# Antibody variants against 5-hydroxyisourate hydrolase

The binder, an antibody Fv, covers a patch of β-strands and adjoining loops on 5-hydroxyisourate hydrolase from Pseudomonadota. The strands mix hydrophobic and polar side chains, and one loop is acidic.

Target sequence: MGKLTTHVLDTARGKPANGVKVSLYRIDEEGLHPLATTITNNDGRTDSPLIEEGLLTSGQYQLVFATASYFRNTNTPLETLPFLDEIVIRFGVSDHNQHYHVPLLVSPYGYSTYRGS

Starting design: VH: QVQLVQSGAEVKKPGASVKVSCKASGYGSSYNYIHWVRQAPGQGLEWMGYILIKEGKAKYNEKFRGKATMTSDTSASTAYMELSSLRSDDTAVYYCARLLPGKGSFAYWGQGTTVTVSS VL: DIVMTQSPSTLSASVGDRVTITCKASQDIFDYFAWYQQKPGKAPKLLISDASTLQSGVPSRFSGSGSGTEFTLTISSLQPDDFATYFCQQYYSPPWTFGQGTKLEIK

Predicted complex (target, then binder):
Amino acid sequence: MGKLTTHVLDTARGKPANGVKVSLYRIDEEGLHPLATTITNNDGRTDSPLIEEGLLTSGQYQLVFATASYFRNTNTPLETLPFLDEIVIRFGVSDHNQHYHVPLLVSPYGYSTYRGS
Amino acid sequence: QVQLVQSGAEVKKPGASVKVSCKASGYGSSYNYIHWVRQAPGQGLEWMGYILIKEGKAKYNEKFRGKATMTSDTSASTAYMELSSLRSDDTAVYYCARLLPGKGSFAYWGQGTTVTVSS
Amino acid sequence: DIVMTQSPSTLSASVGDRVTITCKASQDIFDYFAWYQQKPGKAPKLLISDASTLQSGVPSRFSGSGSGTEFTLTISSLQPDDFATYFCQQYYSPPWTFGQGTKLEIK
């Protein structure tokens, strides 16, 4: 049975990002349905999957990563109005029996995501 | 306009079971997630879990796992909650509810179903 | 589970009074927080989402504030229709939990 996980890496410091707020939503015709909110641990991961096995459904999803407060808490210099703050990743799950891993590589002025494993 | 219409009041004896229904109407997939919330007499509100009607998949508050079973009928846009092995402390009003889109707050509520468990 | 604690449990007030009700969370929930009003025999009515965002159709005498672990609901000038029970709710992490309620009574 499929599950949904994430991992946040701080590319400015070359370390896992501990303390990033991560919010997950399902997207449907009426908008967003909140599914989970958590904070990344010392490894830059969540302590449990964002969606547990057996609860993943095919459809559209959105992750939101609150990165500006993380960088400020690690004393990484940011402008008063940071260039990046909430990073939004919308993605599709086409096969709810597969594991979906949606990581974030982030620095104050750039980010990347991809489907991992 | 979202509407949630629940089945009528029930009086049951201890050890019995009861099945409460919640029919959703309104636009599109606004009825995809139906939440259940209970309120014992003179008490606060307790979130019991939700069901995704189209998939029949439910997430339970662990407090109610084994007591409550959530099911759905997609063609009728209806969610069901069955309470088993009823005890007197299961006496409560049981609400179905839907979230405000994009929020975890409950903007839409059924009228409530009173379940009374007495010997 | 995140425990939501309201105070006071009961509040007596007169029409025209300014009243405040507080709710404390057992951990940081940011602004994932709502207020509800409930009258006897009725379903709860959503007043405020995101700690401070007033729902459409809710009178402007209602306001909410706070973030993190401490939240307040304020009614600036109490009206007869405002005598009810008020509940707070966190929606940061399942299981979503409510405060025990504050009954607002006519003095």

All structures and binding effects here come from computation, not experiment. Binder residues are marked VH or VL, and unmarked residues belong to the target. Numbering is sequential along each chain, with no antibody scheme. Each mutant is built on and compared with the current lead, initially the starting design.

## VH Tyr27 to Asn and VL Tyr92 to His

Problem: What do these changes do to predicted affinity?

Solution: They lower it. In the lead, VH Tyr27 in CDR-H1 grazes Glu30, and VL Tyr92 in CDR-L3 rests against Thr37. The mutant cannot be placed reliably on the target, and neither change can be blamed alone.

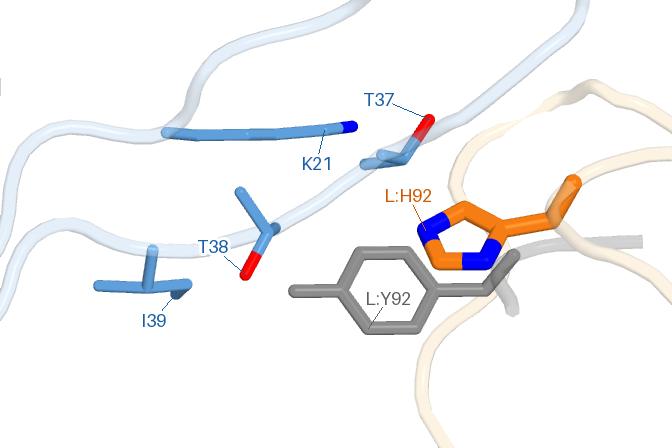
VL Tyr92 to His near Lys21, Thr37 and Ile39, with the old side chain gray, the new one orange and target residues blue. Only one of the repeated predictions is pictured each time, with dashes for its possible hydrogen bonds; the text goes by what most predictions agree on, which may be fewer bonds.

## VH Gly102 to Tyr

Problem: If I introduce this tyrosine, does predicted binding go down?

Solution: Yes, it drops. VH Gly102 in CDR-H3 makes a backbone-to-backbone hydrogen bond with Leu32. A bulky ring may not fit where the chains run so close, though the mutant's pose is too uncertain to confirm this.

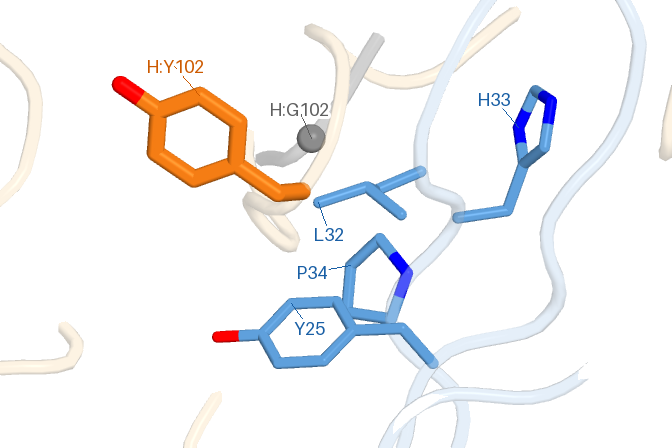
VH Gly102 to Tyr near Tyr25, Leu32, His33 and Pro34.

## VH Glu55 to Ser and VH Pro101 to Tyr

Problem: Should this pair go into affinity maturation?

Solution: No; it seems to undermine modelled binding. VH Glu55 in CDR-H2 lies against Thr57, while VH Pro101 in CDR-H3 skims Glu30 and Leu32. Lost packing or an altered loop shape could be responsible, but no dependable structure emerges.

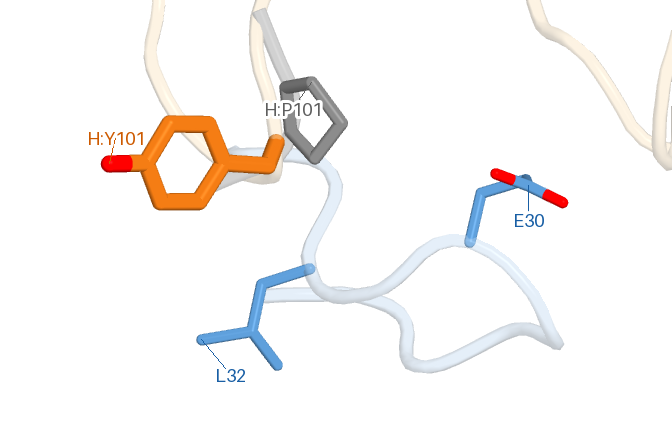
VH Pro101 to Tyr, laid onto the lead's pose, near Glu30 and Leu32.

## VH Leu99 to Asn and VH Gly104 to Met

Problem: Do these CDR-H3 changes impair binding?

Solution: Yes, binding is predicted to suffer. VH Leu99 sits against His33 and Pro34, and VH Gly104 just reaches Pro34. The mutant, whose placement is uncertain, makes a hydrophobic contact polar and adds bulk nearby. Either could hurt.

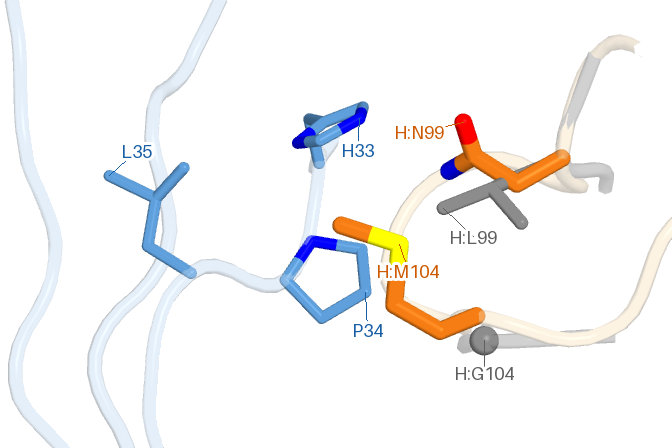
VH Leu99 to Asn and VH Gly104 to Met, laid onto the lead's pose, near His33, Pro34 and Leu35.

## VH Leu52 to Ser

Problem: In deciding what to keep, should we expect this mutant to bind worse than the current lead?

Solution: Yes, it is predicted to bind worse. VH Leu52 in CDR-H2 packs against Thr57. Small, polar serine probably cannot replace that nonpolar contact, although there is no trustworthy pose to inspect.

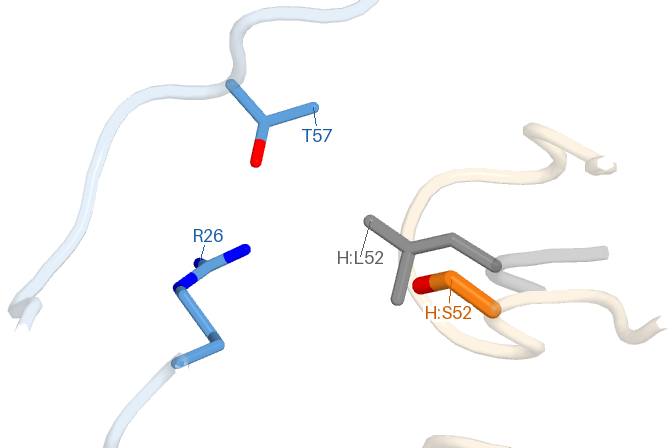
VH Leu52 to Ser near Arg26 and Thr57.

## VL Tyr92 to Phe

Problem: What is removing this hydroxyl likely to do to binding?

Solution: Enhance it greatly, by prediction, and the mutant becomes the current lead. The tyrosine packs against Thr37. Phenylalanine keeps that contact, reaches Ile39 and forms a backbone-to-backbone hydrogen bond with Thr37. The less polar ring may settle closer to the strand, allowing the backbones to pair.

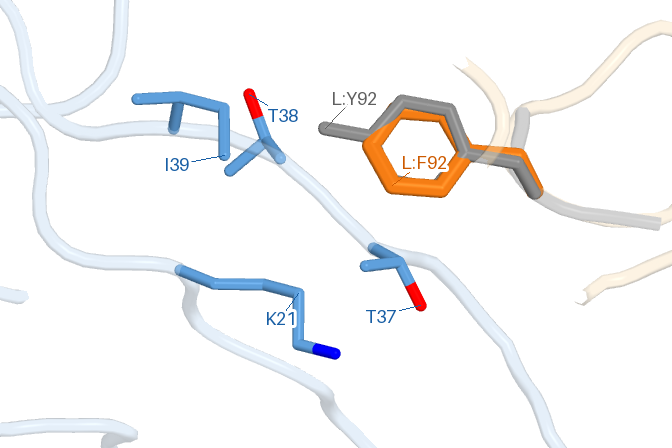
VL Tyr92 to Phe near Lys21, Thr37 and Ile39.

## VH Gly28 to Val and VH Gly102 to Ala

Problem: What does replacing these glycines do to affinity?

Solution: It lowers the computed affinity. VH position 28 brushes Glu30 before and after. VH Ala102 keeps the backbone bond to Leu32 and adds packing there, while VH Tyr27 gains packing against Glu30. These contacts do not explain the loss.

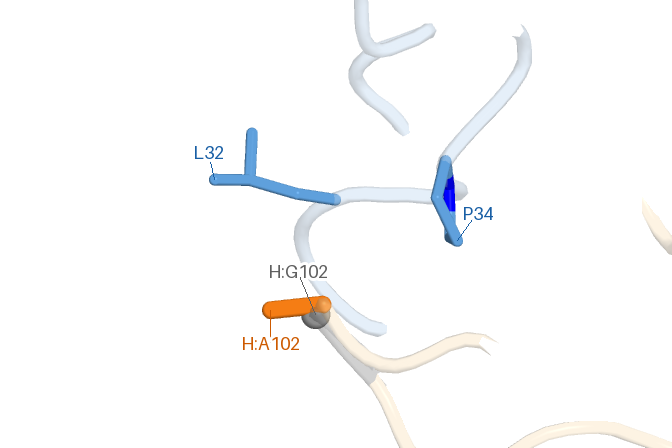
VH Gly102 to Ala near Leu32 and Pro34.

## VH Gly102 to Pro and VL Phe30 to Leu

Problem: If I make both changes, does binding go down?

Solution: Yes, predicted binding drops sharply, and no reliable pose remains. Proline lacks an amide hydrogen and restricts the backbone, which could disrupt the bond between VH Gly102 and Leu32. Leucine removes the CDR-L1 ring that covers Lys21 and Ile39. Their effects cannot be separated.

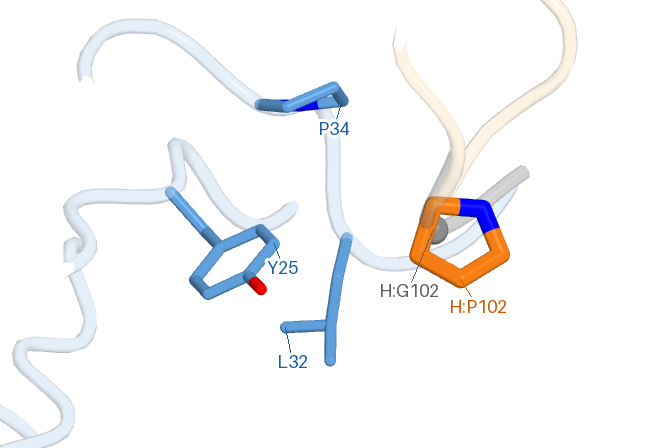
VH Gly102 to Pro near Tyr25, Leu32 and Pro34.

## VH Tyr31 to Ser

Problem: Does this change belong in affinity maturation?

Solution: It is optional; predicted binding seems unaffected, and the lead stays. The CDR-H1 tyrosine lies against Arg26 and Asp28, whereas serine only grazes Asp28. The ring's contacts apparently contribute little.

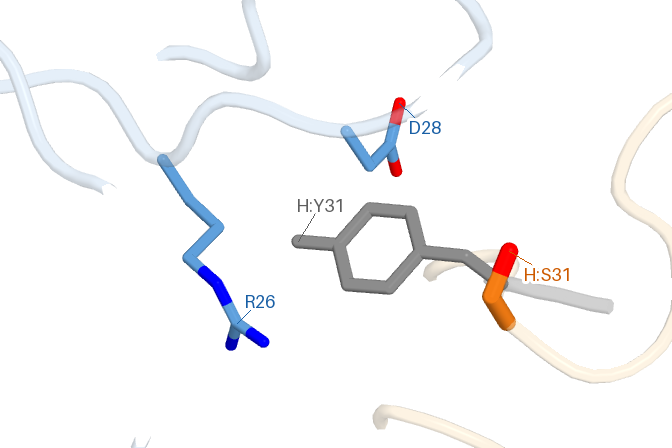
VH Tyr31 to Ser near Arg26 and Asp28.

## VH Arg98 to Tyr and VH Leu99 to Arg

Problem: Does this pair impair binding?

Solution: Yes, severely, according to the prediction. In the lead, VH Arg98 forms a salt bridge with Glu30, and VH Leu99 meets His33 and Pro34. The changes take a positive charge from its partner and put one at a packing site. Both are plausible costs, but the mutant's pose is unresolved.

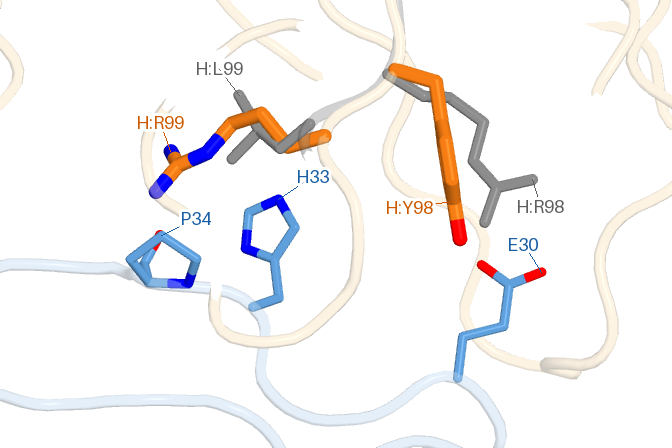
VH Arg98 to Tyr and VH Leu99 to Arg, laid onto the lead's pose, near Glu30, His33 and Pro34.

## VL Ser93 to Gln

Problem: Should we expect this mutant to bind worse than the current lead?

Solution: No, it is predicted to bind about the same, and it is not kept. The CDR-L3 serine scarcely reaches Thr37, while glutamine hydrogen-bonds to that residue's backbone. VH Ser30 also gains packing against Glu29. The new bond may merely replace one made with water.

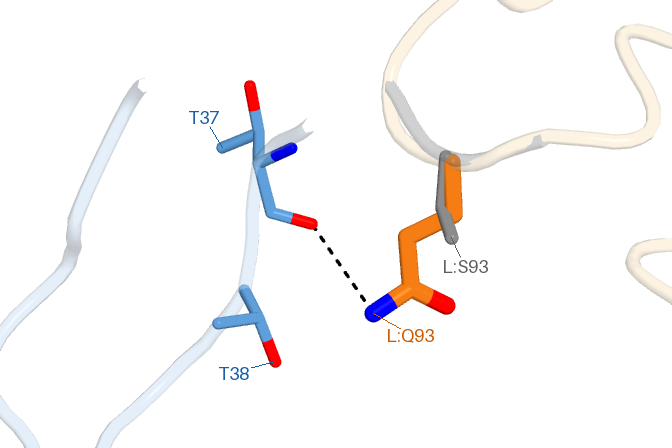
VL Ser93 to Gln near Thr37 and Thr38.

## VH Ser30 to Thr

Problem: What is this added methyl likely to do to binding?

Solution: Likely nothing, by prediction, so the lead is unchanged. The CDR-H1 serine brushes Glu29, and threonine holds no stable target contact here. Little seems to be lost or gained.

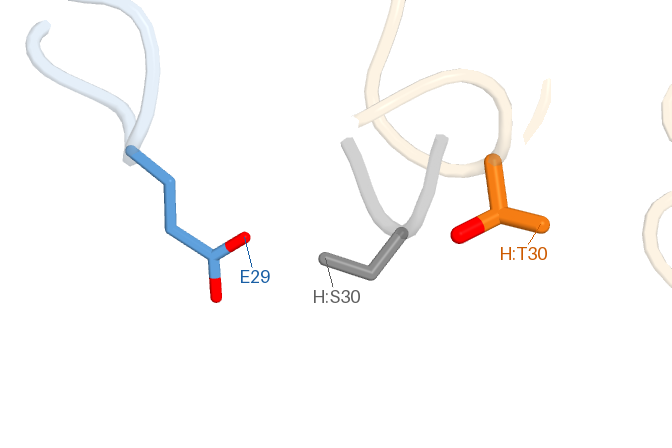
VH Ser30 to Thr near Glu29.

## VL Pro94 to Phe

Problem: What does this change do to affinity?

Solution: It raises predicted affinity substantially, giving a new lead. The CDR-L3 proline hardly reaches Leu35, but phenylalanine packs against it, and VL Trp96 regains the packing on Pro34 seen in the starting design. The larger side chain probably buries hydrophobic surface that proline leaves exposed.

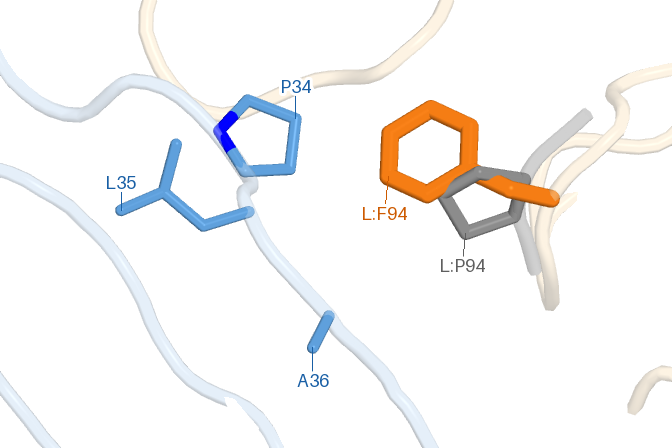
VL Pro94 to Phe near Pro34, Leu35 and Ala36.

## VH Ser30 to His

Problem: If I introduce histidine here, does binding go down?

Solution: No, modelled binding holds steady, and the lead stays. Serine lightly touches Glu29 and Glu30, while histidine finds no lasting partner. Those glancing contacts appear dispensable.

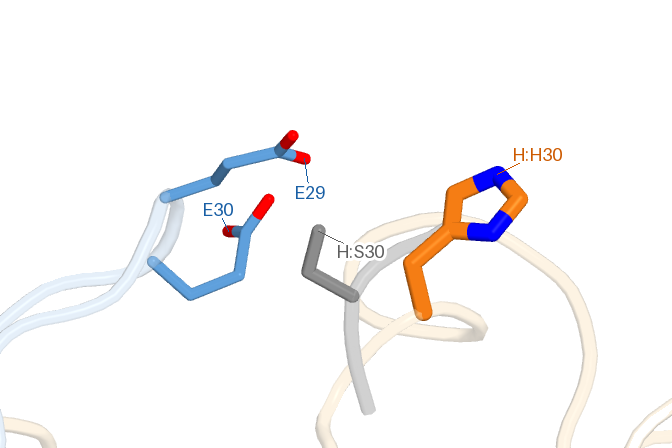
VH Ser30 to His near Glu29 and Glu30.

## VH Tyr33 to Arg and VL Phe30 to Asn

Problem: Should these changes enter affinity maturation?

Solution: No; they seem to undermine predicted binding badly. VH Tyr33 in CDR-H1 covers His33 and Leu35, and VL Phe30 covers Lys21 and Ile39. Charged or polar replacements probably suit these partly hydrophobic sites poorly, but the mutant has no dependable pose and neither change is tested alone.

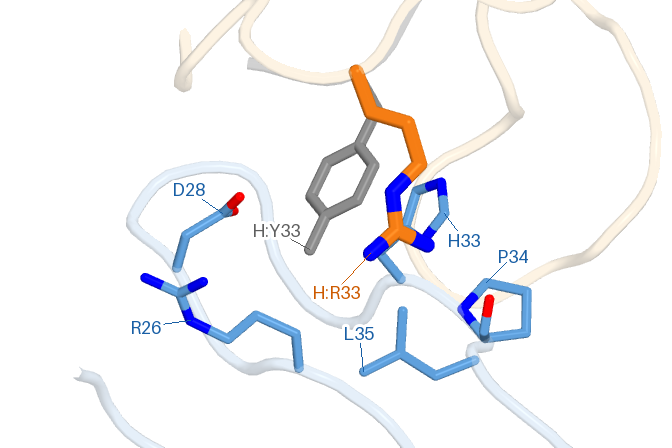
VH Tyr33 to Arg, laid onto the lead's pose, near Arg26, Asp28, His33 and Leu35.

## VH Pro101 to Arg

Problem: Does this arginine impair binding?

Solution: Yes, computed binding is impaired. Proline only skims Glu30 and Leu32. Arginine packs against Glu30 and hydrogen-bonds to its backbone, but VL Tyr32 loses its packing against Lys21. That loss, or a less rigid CDR-H3, may outweigh the local gain.

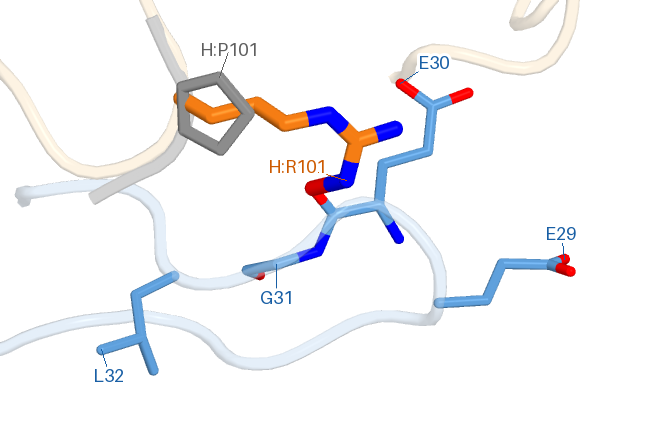
VH Pro101 to Arg near Glu29, Glu30 and Leu32.

## VH Ser30 to Thr and VH Lys57 to Val

Problem: As we choose what to keep, should this mutant bind worse than the current lead?

Solution: No, it is predicted to bind better, and it becomes the lead. VH Thr30 hydrogen-bonds to Glu30, which serine only brushes. In CDR-H2, VH Lys57 bonds to the backbones of Gly54 and Leu56 and lies against Gly54 and Leu55. Valine gives up those bonds and packs against Leu55 and Thr57. The threonine alone is neutral on an earlier lead, which hints that valine matters, but the gain may need both changes.

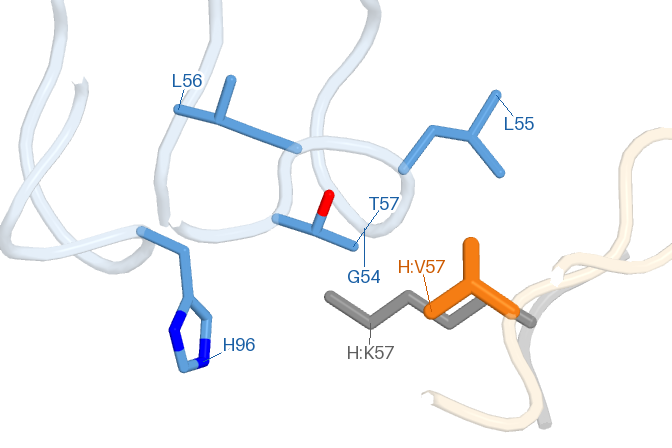
VH Lys57 to Val near Gly54, Leu55, Leu56 and Thr57.

## What this target wants from a binder

The best design carries VL Tyr92 to Phe, VL Pro94 to Phe, VH Ser30 to Thr and VH Lys57 to Val. Its interface is confidently modelled, and it is predicted to bind far better than the start.

Final design: VH: QVQLVQSGAEVKKPGASVKVSCKASGYGSTYNYIHWVRQAPGQGLEWMGYILIKEGVAKYNEKFRGKATMTSDTSASTAYMELSSLRSDDTAVYYCARLLPGKGSFAYWGQGTTVTVSS VL: DIVMTQSPSTLSASVGDRVTITCKASQDIFDYFAWYQQKPGKAPKLLISDASTLQSGVPSRFSGSGSGTEFTLTISSLQPDDFATYFCQQYFSFPWTFGQGTKLEIK

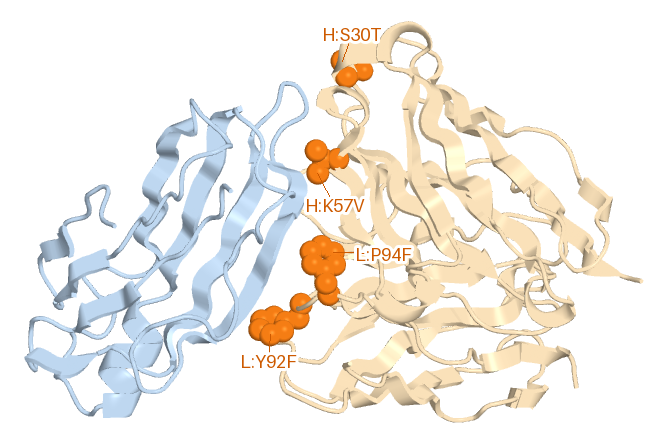
The final complex, with the target pale blue, the binder pale orange and side chains that differ from the start as orange spheres.

The predictions favor aromatic rings over the strands. The clearest evidence is for VL Phe92, which ends up against Lys21, Thr37 and Ile39, and VL Phe94 against Leu35. VL Phe30, VL Tyr32, VL Trp96, VH Tyr33, VH Tyr50 and the aliphatic VH Leu99 extend this cover. On the loop bearing Leu55 and Thr57, aliphatic side chains are favored: VH Leu52 and, less certainly, VH Val57.

The favored design also has well-placed polar contacts. VH Arg98 and VH Thr30 engage Glu30, VH His35 bonds to His33, VL Tyr32 bonds to Lys21 and Ser23, and VH Gly102 pairs with the backbone of Leu32.

The predictions argue against replacing VH Pro101 or VH Gly102, since every mutant that does so fares worse, though most carry a second change. They also disfavor polar or charged replacements for the main packing residues, again mostly on paired evidence. VH Tyr31 and VL Ser93 tolerate the changes tried, as does VH Ser30, and an added contact alone is no assurance of better predicted binding.